# Designing a minibinder against phosphoglycolate phosphatase

The target is a phosphoglycolate phosphatase from the Terrabacteria group.

Target sequence: MSYKHVIFDLDGTLLDTIPDLLYNLNRTFSELGLPGKFSEAEMATFLGSGKDEQIRRALTARHLNHDKYFAKVNALLSVYYVQNNHNHTQIFKGIPETLDYLKKRGIELYVATNKPDHVAKEVVKHFFGDDIFARVRGDKGDGIIKPNPKFLNAITKNISDPLDTILFVGDSNVDYLSAKNAGVMCAIVPHGYDHKVLTIKEKGIIFLKKVSDIHDLIAVNN

Starting binder: MKELVKEARGLEKELSGFPAEPDQKALKFFQKMLASAVAGNQEGMVKKIIPELKAYIQIAEERAAQ

In silico complex, binder last:
């Protein structure tokens, strides 16, 4: 048995998005007169659980009341996320070659991200075009995001192959939990933003030393 | 969904009354977002747009008062 489907996370997995995300967050706080000037290291700790949680963590990091400030931060950030979503973002090293390798072998590719769905689709189209991914799913505003199993099940329910032919590739604990809750294997890229995921000692997780290790996973036959 | 869209469009009309460039750029964003959510039948996204519009209007009001 070998993998026939690969589902990728976006931020921290396919794309190095922190420079643009950080710019938007710092601009938002500056416009509201709030203590911002977040670092890249801080931004990395805010990611993975969707935009609302990103905002709450940023407010907590500056000891700001959530009820007082969340709505205005959210409104400005929503505007800036569309205005600036690919100016400094780069594809991680090894990703283009690995995507090409997988496509040439008939592997179906998907994106599953907690980024807002419209932003995710725009960003994926910009960097990868329309033809590489069979489906791109982001947060549709319905309360269903990773690690809720309904999120990945929306993709996997349309896959006729067994679950053990599906690999989820991510960079975070949220990605591991999402794969676990959906009953699929998880591989963690070495370049991601969530370093605590690397301490997990359970079955159902593979730690890649380099992105091209995915090629070896696909080549293994059972 | 009809009542949510009607509420959101009323807020867009209110925002249209703020002539400053950043406010008019934000109006275009919200109009595009609402149209996209309606076209995709994404009621959850329409529900999220409404409080974002309300909060942005407060920002626009505060900017105009300075």
């Amino acid at each position: 048995m070998s993998y026939k489907h690969v589902i990728f996370d976006l931020d921290g997995t396919l794309l190095d998005t922190i420079p643009d995300l950080l710019y938007n967050l710092n601009r938002t706080f500056s416009e509201l007169g709030l203590p911002g000037k977040f670092s890249e290291a801080e931004m990395a700790t805010f990611l993975g659980s969707g935009k609302d949680e990103q905002i709450r963590r940023a407010l907590t990091a500056r000891h700001l009341n959530h009820d007082k400030y969340f709505a205005k931060v959210n409104a400005l950030l929503s505007v800036y996320y569309v205005q600036n979503n690919h100016n400094h973002t780069q594809i991680f090293k090894g990703i283009p070659e690995t995507l090409d390798y997988l496509k040439k072998r008939g592997i179906e590719l998907y994106v599953a991200t907690n980024k807002p769905d419209h932003v995710a689709k725009e960003v994926v189209k910009h960097f990868f075009g329309d033809d590489i991914f069979a489906r791109v799913r982001g947060d549709k505003g319905d309360g269903i995001i990773k690690p809720n199993p309904k999120f990945l099940n929306a993709i996997t329910k349309n896959i006729s192959d067994p679950l053990d032919t599906i690999l989820f590739v991510g960079d975070s604990n949220v990605d591991y939990l999402s794969a676990k809750n959906a009953g699929v294997m998880c591989a963690i890229v070495p370049h991601g933003y969530d370093h605590k995921v690397l301490t997990i000692k359970e079955k159902g997780i593979i730690f890649l030393k380099k992105v091209s290790d995915i090629h070896d996973l696909i080549a293994v036959n059972n | 969904m009809k009542e949510l869209v009607k509420e959101a469009r009323g807020l867009e009309k209110e925002l249209s009354g703020f002539p400053a460039e950043p406010d008019q750029k934000a109006l275009k964003f919200f109009q595009k977002m609402l149209a996209s959510a309606v076209a995709g039948n994404q009621e959850g996204m329409v529900k999220k747009i409404i409080p974002e519009l309300k909060a942005y209007i407060q920002i626009a009001e505060e900017r105009a008062a300075q």

All structures here are computed, and each mutation's effect is inferred from the predicted interface rather than measured.

## Candidate 1

The first mutation is A to Q at position 26, in the binder's second helix, and the modelled interface deteriorates sharply. Alanine rests against the target's V79, as does glutamine, while the binder's R63 loses its salt bridge to target E31. A long polar side chain is probably a poor fit in this close, hydrophobic contact. The starting design remains the running best.

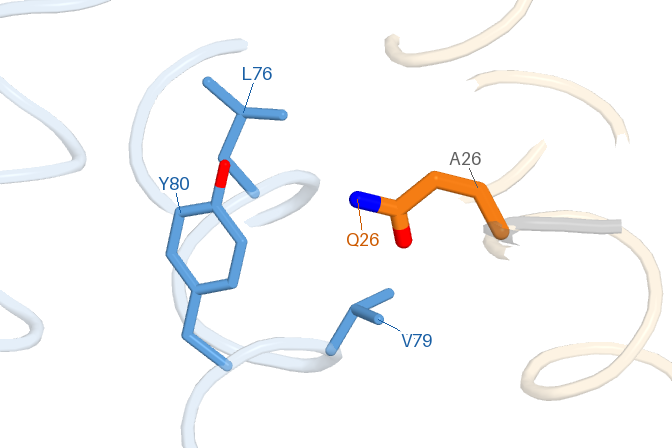
A to Q at position 26 beside target L76, V79 and Y80, with the old side chain gray, the new one orange and target residues blue. Only one of the repeated predictions is pictured each time, with dashes for its possible hydrogen bonds; a bond that most other predictions lack is treated as absent in the text.

## Candidate 2

With F to S at position 30, one turn along the same helix, the modelled interface deteriorates. Phenylalanine lies against the target's V79, whereas serine makes no lasting contact. Binder Y56 picks up target A75 and V79, but binder E52 and I59 let go of target K51 and L32, respectively. Serine is likely too small and polar to replace the ring's hydrophobic cover, and F30 stays.

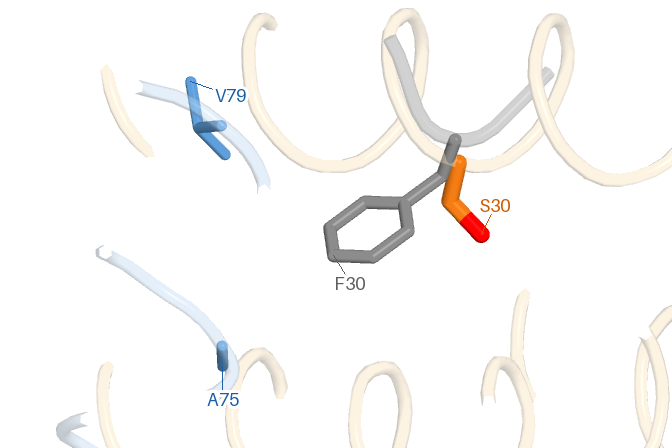
F to S at position 30, with target A75 and V79.

## Candidate 3

Two mutations in the third helix, E to R at position 52 and E to D at position 62, leave the modelled interface about the same. Arginine trades a salt bridge with the target's K51 for a nearby like charge, yet still lies along target N74 and A75 and hydrogen-bonds to S78. Aspartate preserves the salt bridge to target K72. Tolerance of a charge reversal suggests that the K51 pairing is dispensable, though other contacts shift and might compensate. Neither mutation is kept.

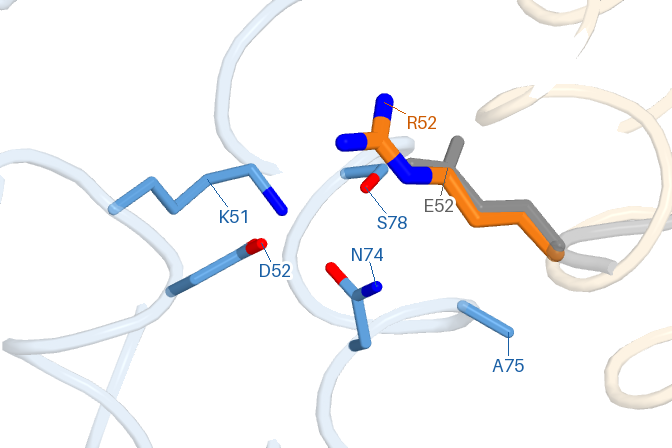
E to R at position 52 among target K51, D52, N74, A75 and S78.

## Candidate 4

The modelled interface deteriorates on changing E to P at position 62. The salt bridge to the target's K72 disappears, and so does the one between binder E52 and target K51. Proline has no backbone amide hydrogen to donate, so it may be distorting the end of the third helix, a separate matter from the lost charge. The running best is unchanged.

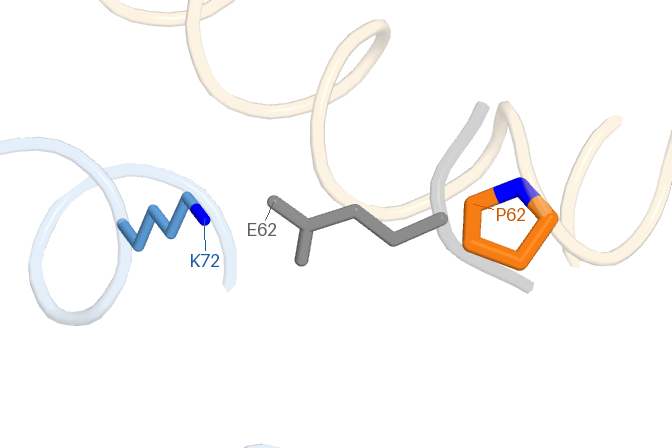
E to P at position 62, with target K72.

## Candidate 5

Next comes A to D at position 55, in the third helix, and the modelled interface deteriorates severely. The original methyl group sits against the target's A71. With aspartate, the binder has no reliably predicted placement, so new contacts cannot be read. The cost of burying a carboxylate against a nonpolar surface is a plausible cause. Alanine is retained.

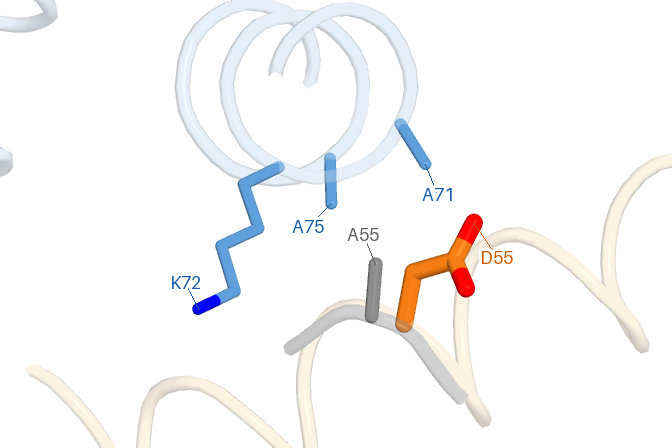
A to D at position 55, with target A71, K72 and A75.

## Candidate 6

Changing F to L at position 29, in the second helix, improves the modelled interface. Phenylalanine touches the target's S78, V79 and V82; leucine keeps both valines and exchanges S78 for Q83. Binder K32 also reaches target V82, and binder Q42 reaches target K140. A smaller aliphatic side chain may let the helix settle more comfortably over the valines. This becomes the running best.

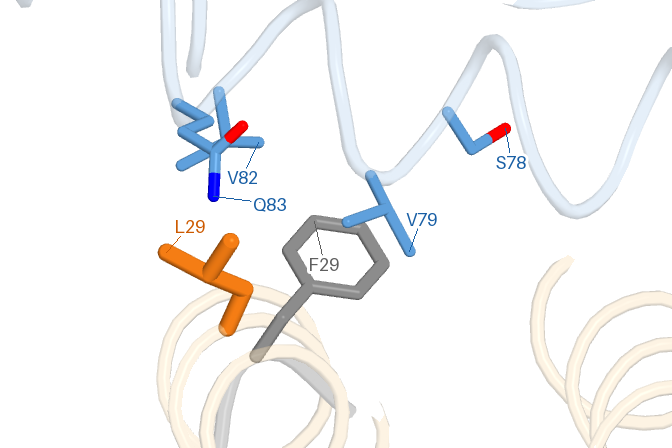
F to L at position 29 against target S78, V79, V82 and Q83.

## Candidate 7

This candidate combines L to A at position 29 with P to A at position 51, and the modelled interface improves. A29 still meets the target's V79 and V82 but no longer Q83. Binder K32 leaves target V82, and binder I59 leaves target L76. Position 51, in the third helix, has no stable target contact with either side chain.

A closer fit at 29 could be responsible, as could a more regular helix without proline; the two effects cannot be separated. Both mutations pass into the new running best.

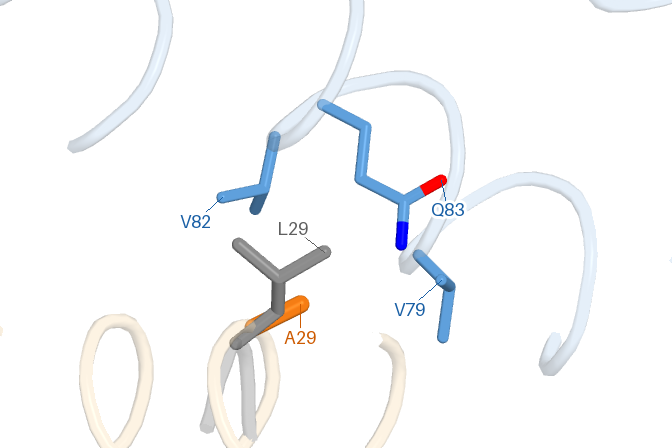
L to A at position 29, with target V79, V82 and Q83.

## Candidate 8

With E to G at position 62, the modelled interface holds steady. Glycine gives up the salt bridge to the target's K72 and puts nothing in its place, so that ion pair appears to contribute little. The deterioration with proline is therefore better attributed to its backbone constraints than to the missing charge. The running best keeps E62.

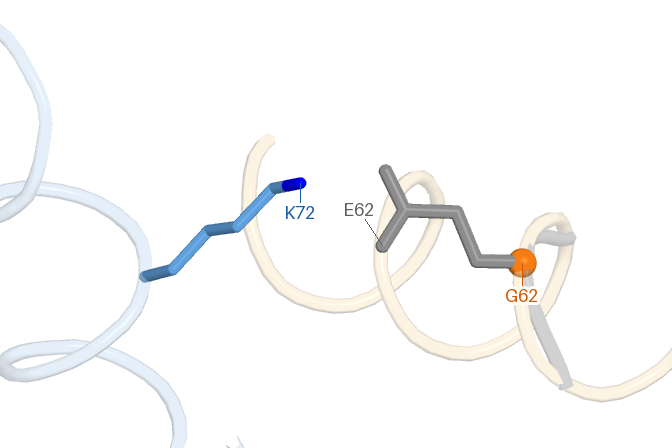
E to G at position 62, with target K72.

## Candidate 9

In the second helix, K to Q at position 25 and K to M at position 32 together make little difference to the modelled interface. Either residue at 25 only grazes the target's Q83. In the running best, K32 forms a salt bridge with target E122; methionine lies against target V82 instead, and binder I59 regains target L76. Nonpolar contact may be offsetting the lost ion pair. The pair is not adopted.

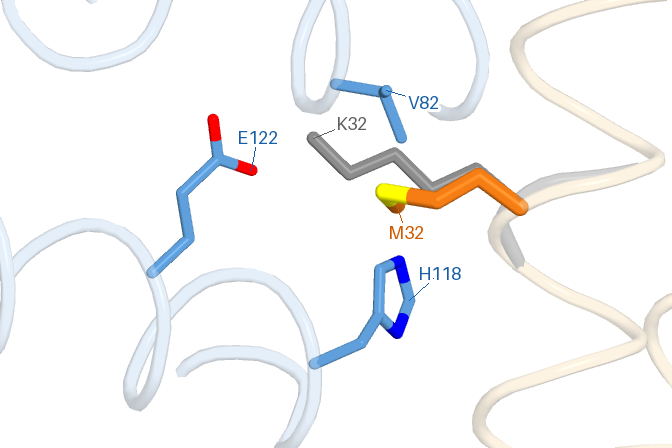
K to M at position 32 near target V82, H118 and E122.

## Candidate 10

The modelled interface deteriorates when A to R at position 29 is paired with K to R at position 32. R29 still contacts the target's V79 and V82, R32 maintains the salt bridge to target E122, and binder I59 recovers target L76, so the contacts alone do not explain the result. I suspect the large, charged residue over the valines more than the conservative swap at 32, but neither is tested alone. The running best stands.

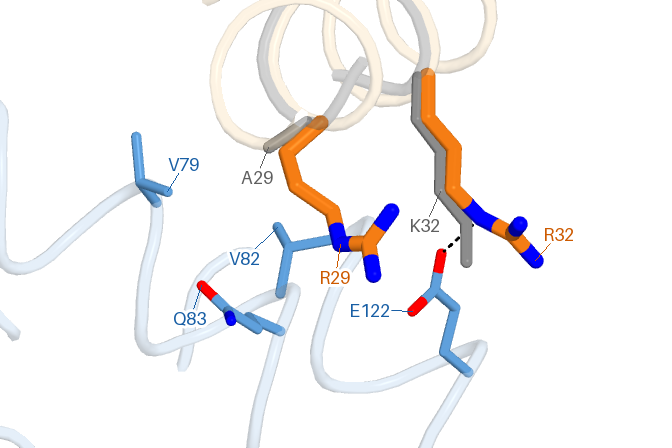
A to R at position 29 and K to R at position 32, with target V79, V82, Q83 and E122.

## Candidate 11

Here A to V at position 26 accompanies K to T at position 48, and the modelled interface deteriorates. Valine stays on the target's V79, but binder A29 loses its contact there. Threonine, in the third helix, gives up lysine's salt bridge to target D52 and its contact with G141. Binder Q58 and I59 gain contacts with target K72 and L76, respectively. A branched residue at 26 could be propping the helix away from V79, although the losses at 48 may also matter. Both mutations are dropped.

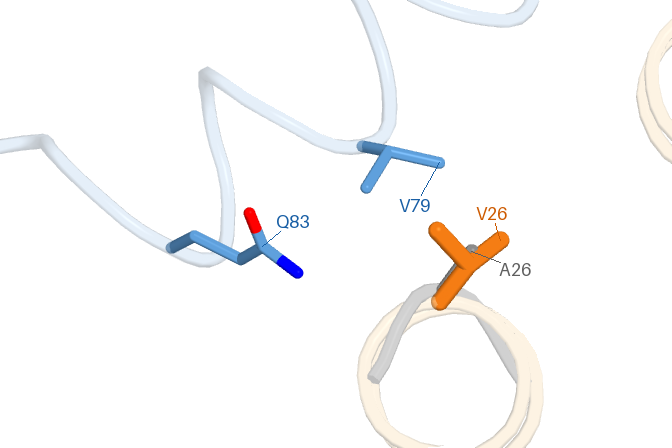
A to V at position 26, with target V79 and Q83.

## Candidate 12

Swapping R to H at position 63 leaves the modelled interface essentially unchanged. Arginine, late in the third helix, pairs with the target's E31, while the shorter, mostly neutral histidine finds no regular partner. Like its neighbour at 62, this salt bridge seems to add little, perhaps because water competes for the charges. R63 stays in the running best.

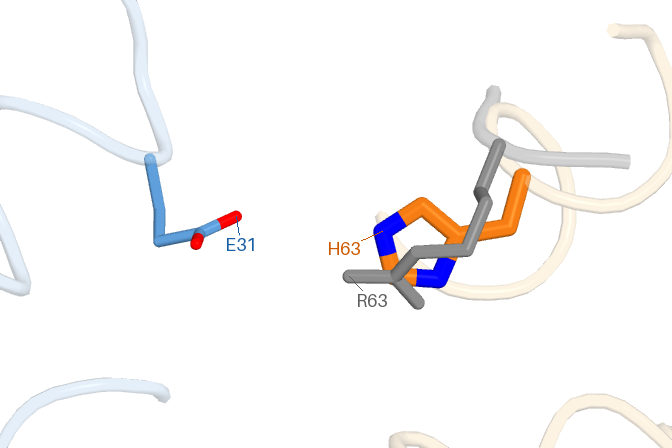
R to H at position 63, with target E31.

## Candidate 13

The mutation K to Q at position 48 has no clear effect on the modelled interface. The salt bridge to the target's D52 is gone, and glutamine only brushes target G141. Lysine's contacts thus look expendable, which points toward V26 as the likelier problem in candidate 11, though threonine need not behave like glutamine. The mutation is not carried forward.

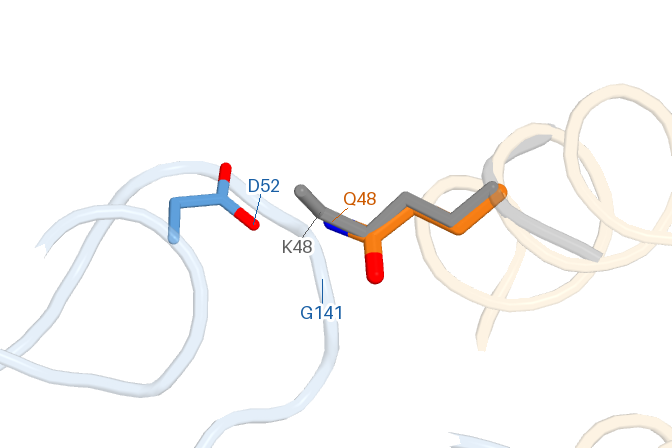
K to Q at position 48, with target D52 and G141.

## Candidate 14

For A to I at position 55, the modelled interface comes out much the same. Isoleucine extends alanine's contact with the target's A71 to K72 and A75. Binder I59 shifts from target L32 to L76, and binder K25 gains a backbone hydrogen bond to target Q83, all without net benefit. Since this site has room for a larger residue, aspartate's trouble was probably charge rather than size. The running best retains A55.

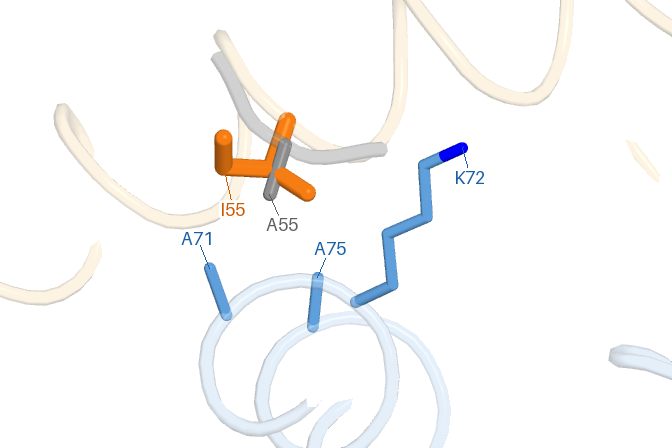
A to I at position 55 against target A71, K72 and A75.

## Candidate 15

On mutating A to Y at position 29, the modelled interface deteriorates sharply. Alanine touches both V79 and V82 of the target, but tyrosine touches only V82. Binder M33 also loses target S78, and binder E52 no longer lies against target N74. The bulky ring plausibly disturbs how both helices sit, in keeping with the gain when leucine replaced phenylalanine. Alanine stays.

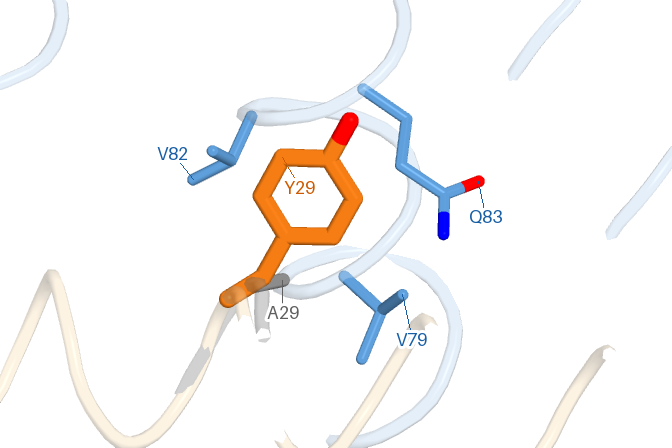
A to Y at position 29, with target V79, V82 and Q83.

## Candidate 16

Two third-helix mutations, M to Q at position 45 and E to Q at position 52, leave the modelled interface roughly level. M45 lies against the target's K140 and shares a backbone-to-backbone hydrogen bond with it, whereas Q45 only skims target H118, K140 and G141. Q52 loses target K51 and N74 but keeps the A75 contact and the hydrogen bond to S78. Glutamate, arginine and glutamine all share those two interactions, which may matter more than charge. Neither mutation is adopted.

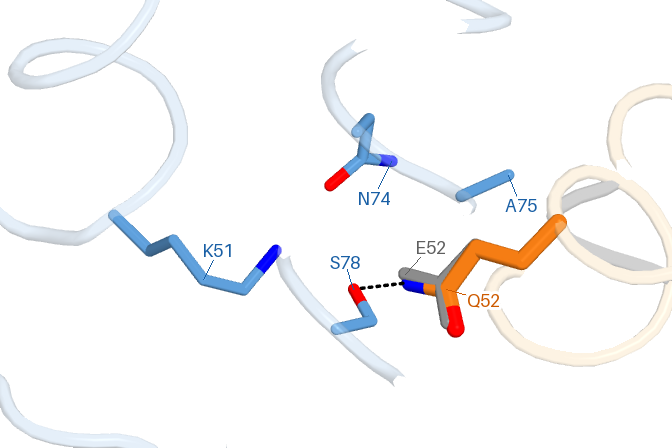
E to Q at position 52, with target K51, N74, A75 and S78.

## What the predictions favor

The best design overall is candidate 7, which differs from the start by F to A at position 29 and P to A at position 51. Its modelled interface is greatly improved over the starting one and is predicted with confidence.

Final binder: MKELVKEARGLEKELSGFPAEPDQKALKAFQKMLASAVAGNQEGMVKKIIAELKAYIQIAEERAAQ

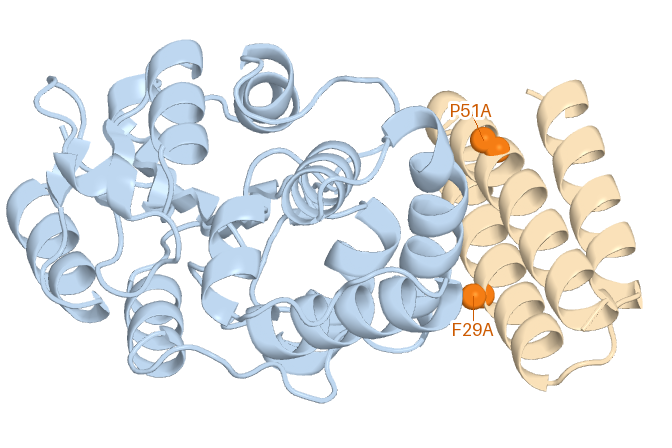
The final complex, with the target pale blue, the binder pale orange and side chains that differ from the start as orange spheres.

The predictions favor close, nonpolar packing on the target helix running from A71 to Q83, especially around V79 and V82. On the binder, that means alanine at 26, a small aliphatic residue at 29 and a large hydrophobic one, here phenylalanine, at 30. Position 55 suits a nonpolar residue, either alanine or isoleucine, against target A71. Position 52 accepts long polar side chains that hydrogen-bond to target S78. Binder M33, Y56 and I59 extend the packing, and Q42 contacts target D117 and K140, but these four are never varied.

The salt bridges from binder positions 32, 48, 52, 62 and 63 appear individually dispensable for predicted binding. What the predictions disfavor is extra bulk at 26, aromatic residues and probably arginine at 29, a small polar residue at 30, negative charge at 55, and proline at 62 in the third helix.